The target is a bacterial DUF4177 domain-containing protein, or possibly one domain of it: MQHFEYLVRSDLHDMAEDVARPFGSRERDRLKAYTEVVAAELNKLGAQGWELVKAPDIATNRNWIFMRPVA

The starting binder is a nanobody (VHH): QVQLQESGGGLVQAGGSLRLSCAASGGTFSILAMGWFRQAPGKEREFVAASLVPSGSTYYADSVRGRFTISRDNAKNTVYLEMNSLKPEDTAVYYCAAIAASEDRYGQRKPKEFWGQGTQVTVSS

Folding the sequences together gives this model.
């Protein structure tokens, strides 16, 4: 039977928003910077073997849920 | 904690060029972005330029676009600001800034802002 471990990250929005904040008057730049920070973090987790199970689906939920096989 | 060290400021004639450097060191933080802000006397600090560390994407304030170039040494956590076609209006204290995060014991990465001490740039007419 394959077992899984789980990781919950609740920090991705705040990290991306902090980086994007200086670009507030230029919406395109703000969105691009935000997206790039989220993508970079997801790629880092993917390189460590984490698969995204669920991204937040409402504004008050900041939980990004990942799993990976336990060896 | 991240420590930021700026260098390269000084006095230059209008139309001239300067190159600022900022090196980040210290701590267990990973750098997400590095960039430059400036503050002239009696004015609020304003954004100048930034580079996102993972992607290398660069961003500029409209007032400097086409005249200033930000670049980064991928190996050294060092960012540079090449300032060309300088104007008296560019006179300010230039601050290096970084957004960095460290992992807590629960695997969360909490971002913090870090600032250098500033370097004076004076553009005479």
């Amino acid at each position: 039977m394959q077992h899984f471990e789980y990781l919950v990250r609740s920090d991705l929005h705040d990290m991306a928003e902090d980086v994007a904040r200086p670009f507030g008057s230029r919406e395109r730049d703000r969105l691009k910077a935000y997206t790039e920070v989220v993508a970079a973090e997801l790629n880092k987790l993917g390189a460590q073997g984490w698969e995204l199970v669920k991204a937040p689906d409402i504004a008050t939920n900041r939980n990004w849920i990942f799993m990976r096989p336990v060896a | 904690q991240v420590q930021l060290q700026e260098s390269g400021g000084g006095l230059v004639q209008a139309g001239g060029s300067l190159r600022l450097s900022c090196a980040a060191s210290g701590g267990t933080f990973s750098i997400l972005a590095m960039g430059w802000f400036r503050q002239a006397p009696g004015k609020e600090r304003e954004f100048v330029a930034a580079s996102l560390v993972p992607s290398g994407s660069t961003y500029y304030a409209d007032s400097v676009r086409g005249r200033f170039t930000i670049s980064r040494d991928n190996a050294k956590n060092t960012v540079y600001l090449e300032m060309n076609s300088l104007k008296p209006e560019d006179t300010a204290v230039y601050y290096c800034a970084a957004i960095a995060a460290s992992e807590d014991r629960y695997g969360q990465r909490k971002p913090k802002e870090f600032w250098g001490q500033g370097t004076q740039v004076t553009v005479s007419s």

The site is largely helical. Target M15, V19, P22 and F23 offer a hydrophobic surface, D29, K32, A33 and E36 mix charged and nonpolar groups, and V8 through D11 run from a strand into a loop. Residues are numbered sequentially along each chain, without an antibody numbering scheme.

All structures and binding effects here are computed, and none has been tested experimentally. Each round changes the parent, meaning the best design so far, and is compared with it.

Round 1. Is this binder improved by L52I, Y59L, G107I and P111H?

Result: It appears not; predicted binding worsens. In CDR2, Y59 lies against target F23, D29, K32 and A33 and hydrogen-bonds to the backbone of that alanine. Leucine keeps only F23 and D29, while I52 loses target E36. In CDR3, H111 gains a hydrogen bond to target D18, but I107 gives up the backbone bond to target R9. The losses probably outweigh the gain, though no single change can be blamed.

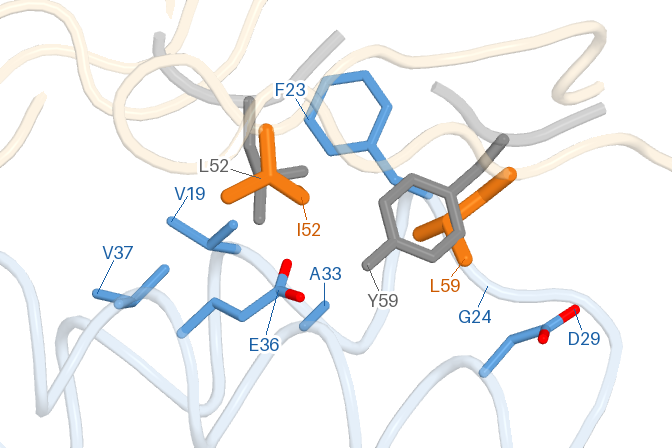
Y59L and L52I, with old side chains in gray, new ones in orange, and target residues including F23, D29 and E36 in blue. Dashes in these pictures mark polar contacts in a single prediction; some don't hold up in repeat predictions, and the text doesn't count them.

Round 2. True or false: S30W, L32P, I99F and E113W together change binding very little.

Result: False; modeled binding deteriorates. The new aromatic side chains all find partners: W30 meets target M15, F99 spreads over M15, D18 and V19, and W113 trades a salt bridge with target R21 for contacts with D18, V19 and P22. However, P32 loses leucine's hold on target M15 and V19, and CDR3 loses hydrogen bonds to target V8 and R9. Extra bulk apparently does not compensate.

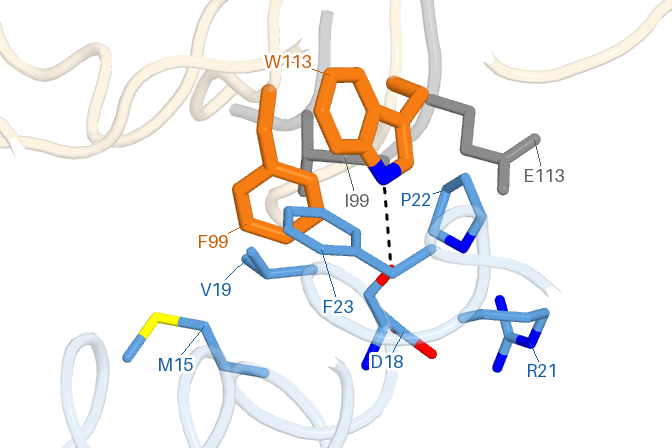
I99F and E113W beside target M15, D18, V19, R21 and P22.

Round 3. What is the expected binding outcome of S57L?

Result: Probably greatly diminished binding. The parent's S57, in CDR2, hydrogen-bonds to target E36. Leucine cannot make that bond and would put a greasy group beside a carboxylate. This explanation is an inference, since the variant has no reliable bound structure.

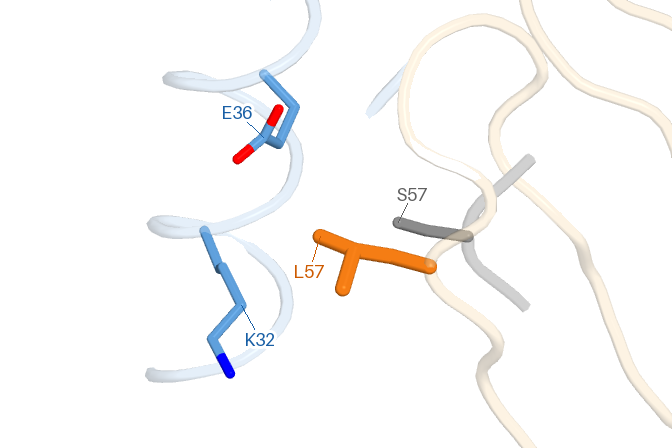
S57L with target K32 and E36.

Round 4. How does Y59M fare against the parent?

Result: It is predicted to fare far worse. Methionine has neither the flat ring nor the hydroxyl that tyrosine brings to target F23, D29, K32 and A33. Their loss may be the cause, but the variant cannot be placed on the target with confidence.

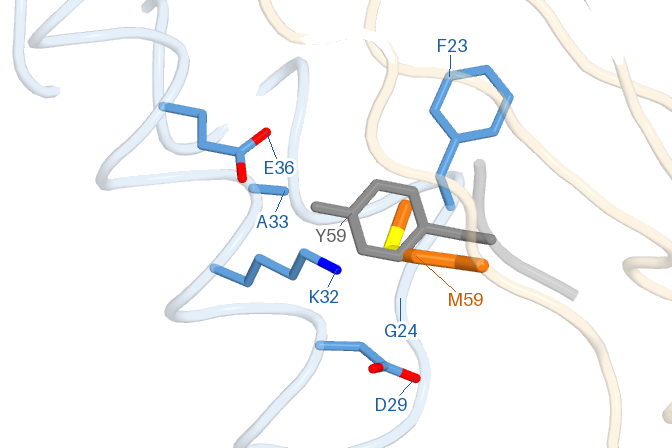
Y59M with target F23, D29, K32 and A33.

Round 5. Does combining L32G, A50V, S57N and Y59K help or hurt?

Result: It hurts badly in the prediction. The changes remove the CDR1 leucine that touches target M15 and V19, enlarge the CDR2 alanine next to target F23, and replace the hydroxyl-bearing residues at 57 and 59. No dependable complex emerges, so their separate effects are unknown.

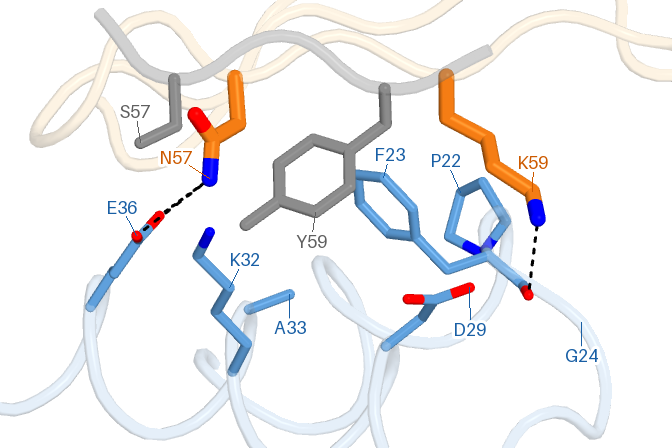
Y59K and S57N near target F23, D29, K32 and E36.

Round 6. Is the binder improved by Y59I?

Result: It appears not; computed binding worsens. Isoleucine still touches target F23 and D29, but loses K32, A33 and the backbone hydrogen bond. Framework F47 also loses target P22. Hydrophobicity alone seems insufficient at position 59.

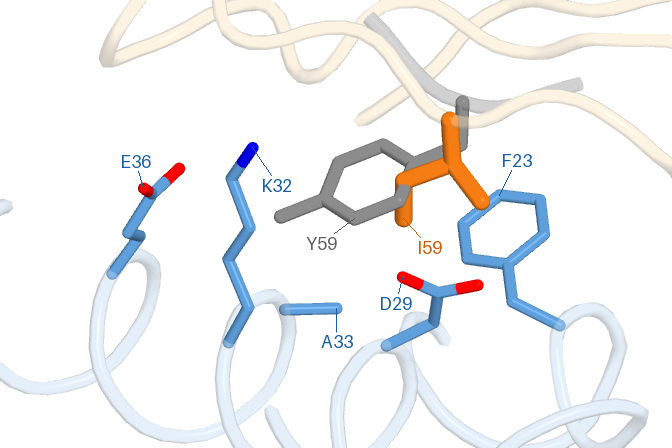
Y59I among target F23, D29, K32 and A33.

Round 7. True or false: S57Y makes little difference to binding.

Result: False; predicted binding deteriorates sharply. Tyrosine keeps a hydroxyl, but holds it much farther from the backbone than serine does, plausibly too far out to meet target E36. The bound arrangement is too uncertain to check this.

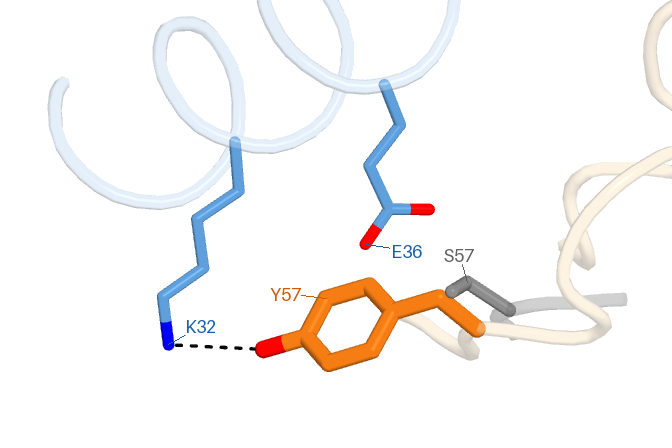
S57Y with target K32 and E36.

Round 8. What should we expect from I99M, Q108G, P111K and E113D, all in CDR3?

Result: Binding is expected to diminish. Q108 hydrogen-bonds to target V8 and S10 and rests against R9 and D11, whereas glycine makes no lasting contact. The shorter D113 loses the salt bridge to target R21. M99 reaches target P22 and F23, and K111 exchanges target M15 for V19, but these contacts seemingly cannot replace the grip on the strand and loop.

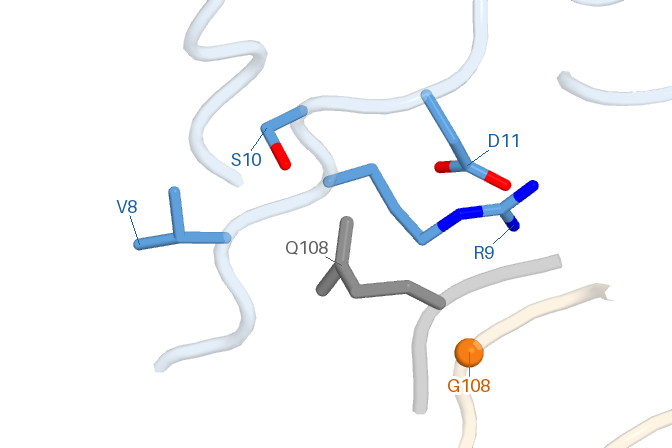
Q108G beside target V8, R9, S10 and D11.

Round 9. Briefly, how does the G35Y variant compare with the parent?

Result: It is predicted to fare better. G35, in CDR1, has no stable contact with the target. Tyrosine reaches target P22 and F23 and hydrogen-bonds to the backbone of V19, suggesting that it fills unused space while satisfying its hydroxyl. Binder Y60 also gains a backbone bond to target R26, and I99 now meets target D18. G35Y is carried forward.

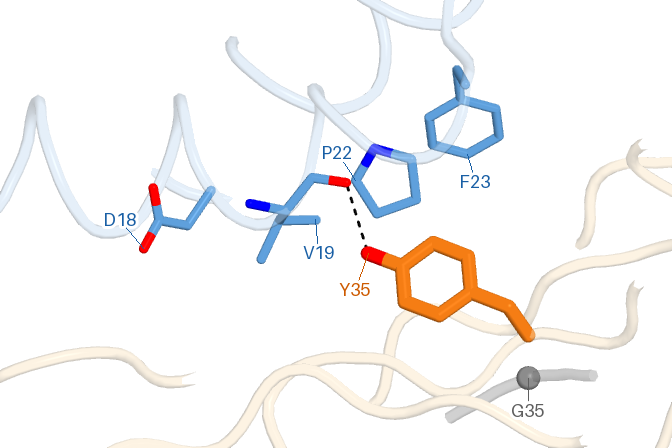
G35Y with target D18, V19, P22 and F23.

Round 10. Do S55A, R109H, P111G and E113W help or hurt?

Result: They help, as modeled. In CDR3, R109 forms a salt bridge with target E41 but sits near the positive target R9 and K44. Histidine gives up the bridge, avoids that likely repulsion and adds a hydrogen bond to target D11. W113 settles against target P22, while G111 retains little of proline's contact with target M15 and D18. In CDR2, A55 loses a hydrogen bond to target E36. Credit belongs to the set, and all four changes join G35Y in the new parent.

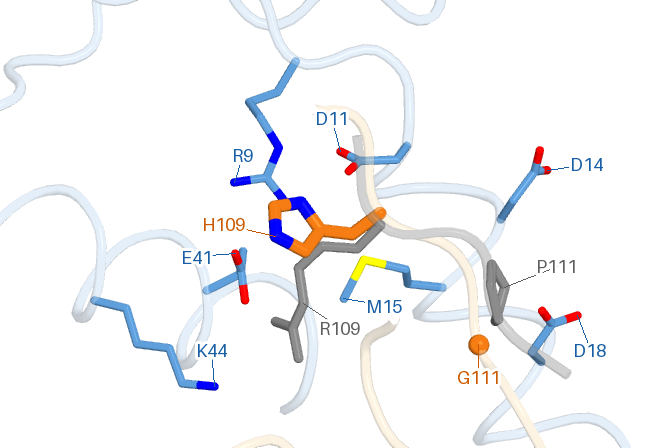
R109H and P111G near target R9, D11, M15, D18 and E41.

Round 11. Is this parent improved by A55R?

Result: It appears not; predicted binding stays about the same. Arginine could in principle pair with target E36, but like alanine it only grazes that residue. A nearby opposite charge does not guarantee a salt bridge. The parent keeps A55.

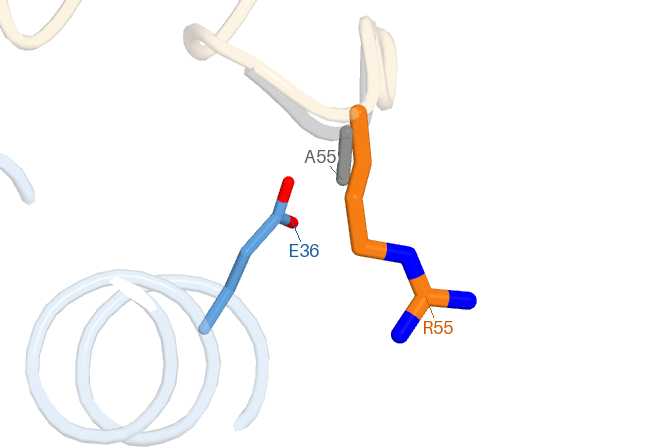
A55R beside target E36.

Round 12. True or false: Y35L, P54L, Y59F and G111H leave binding much as it is.

Result: False; computed binding deteriorates. L35 loses the bond to the target V19 backbone and most contact with P22. F59 preserves the ring's packing but loses the hydrogen bonds that Y59 makes in this parent to target A33 and E36. Gains include L54 against target A40 and a bond from H111 to target D18. The missing hydroxyls are plausible causes, though neither is tested alone.

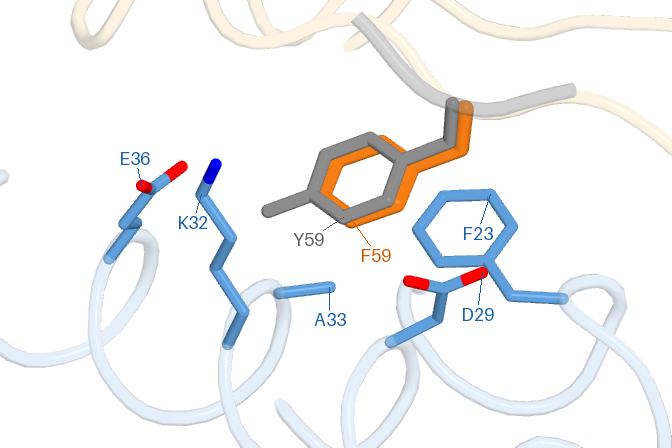
Y59F among target F23, D29, K32, A33 and E36.

Round 13. What is the expected outcome of A33D in the binder's CDR1?

Result: Much weaker binding is predicted. The parent's alanine only brushes target V19. Aspartate may put a poorly solvated charge against this hydrophobic surface, or may simply be too large. There is no trustworthy complex to distinguish the two.

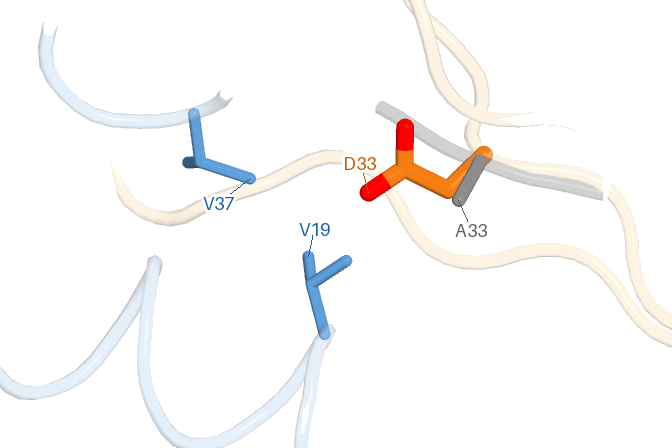
Binder A33D, overlaid on the parent's pose, with target V19 and V37.

Round 14. How does a variant with Y35G, I99F, H109R and G111R fare?

Result: It fares far worse in the prediction. Positions 35 and 109 return to their starting residues, and neither holds a steady contact. Binder Q108 also loses its bonds to the backbone of target V8 and S10. F99 touches target D18 and V19 just as isoleucine does, and a new salt bridge from R111 to target D11 apparently cannot offset the losses.

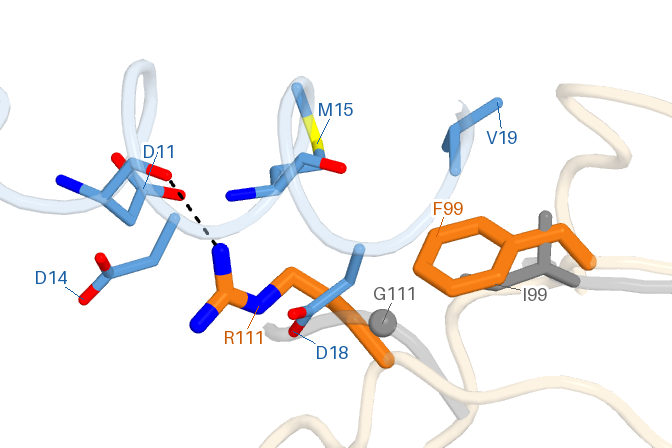
I99F and G111R near target D11, M15, D18 and V19.

Round 15. Does L52V help or hurt?

Result: Neither, as far as the prediction shows. Leucine rests on target V19, A33 and E36, which the shorter valine only skims. Binder P54 gains contact with target A40, perhaps compensating. The parent keeps L52.

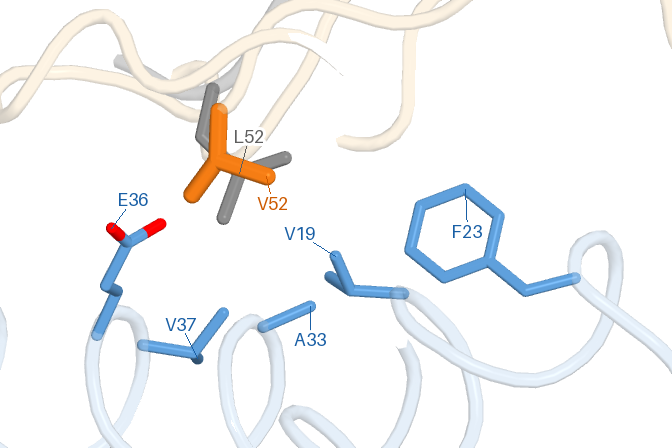
L52V with target V19, A33, E36 and V37.

Round 16. Is the binder improved by A33T in its CDR1?

Result: It appears not; predicted binding worsens greatly, and no convincing bound structure is found. Alanine's light contact with target V19 does not explain so large an effect. Since neutral threonine and charged aspartate both do badly, limited room or a disturbed CDR1 shape is a likelier reason than charge alone.

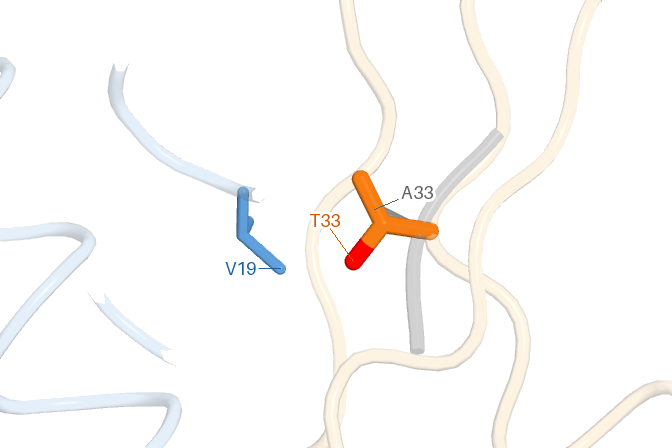
Binder A33T, overlaid on the parent's pose, with target V19.

Round 17. True or false: compared with the parent, Y59D changes binding very little.

Result: False; modeled binding deteriorates severely. Aspartate still touches target F23 and finds a hydrogen bond to the backbone of target G24, but loses tyrosine's contacts with K32, A33 and E36. It also places a negative charge near target D29, which probably adds repulsion.

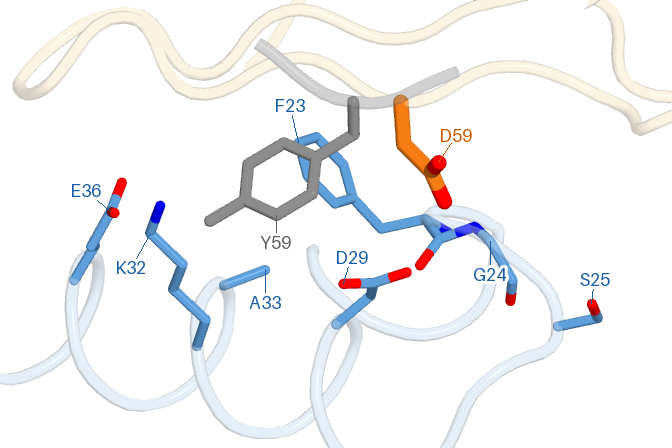
Y59D with target F23, G24, D29, K32, A33 and E36.

The best design overall is the one from round 10, carrying G35Y, S55A, R109H, P111G and E113W: QVQLQESGGGLVQAGGSLRLSCAASGGTFSILAMYWFRQAPGKEREFVAASLVPAGSTYYADSVRGRFTISRDNAKNTVYLEMNSLKPEDTAVYYCAAIAASEDRYGQHKGKWFWGQGTQVTVSS

It is predicted to bind far better than the starting nanobody, with moderate confidence in the modeled interface.

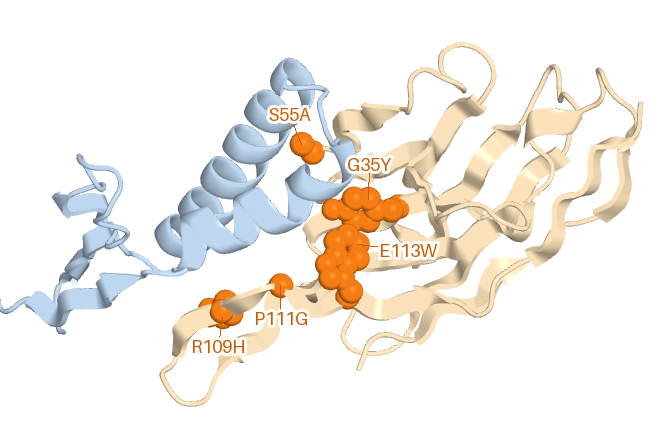
The whole final complex, with the target in pale blue, the binder in pale orange, and side chains that differ from the start as orange spheres.

For this target, the predictions favor a binder that covers the hydrophobic surface of M15, V19, P22 and F23 and adds well-placed hydrogen bonds. Tyrosines at binder positions 35 and 59 do both jobs, and every design that replaces either ranks lower. Binder L32, F37, F47, A50, I99 and W113 supply the surrounding nonpolar contacts.

At the polar parts of the site, the predictions favor a small hydrogen-bond donor at binder position 57 for target E36, and glutamine at 108 for target V8 and S10. Histidine at 109 appears to suit target D11, although the evidence for 108 and 109 comes only from combined changes. Binder position 52 tolerates valine and 55 tolerates arginine, with no predicted gain.

The predictions argue against enlarging binder A33, putting bulk at 57, replacing Y59 with an aliphatic or charged residue, or gaining packing at the cost of CDR3's hydrogen bonds to the target's strand and loop.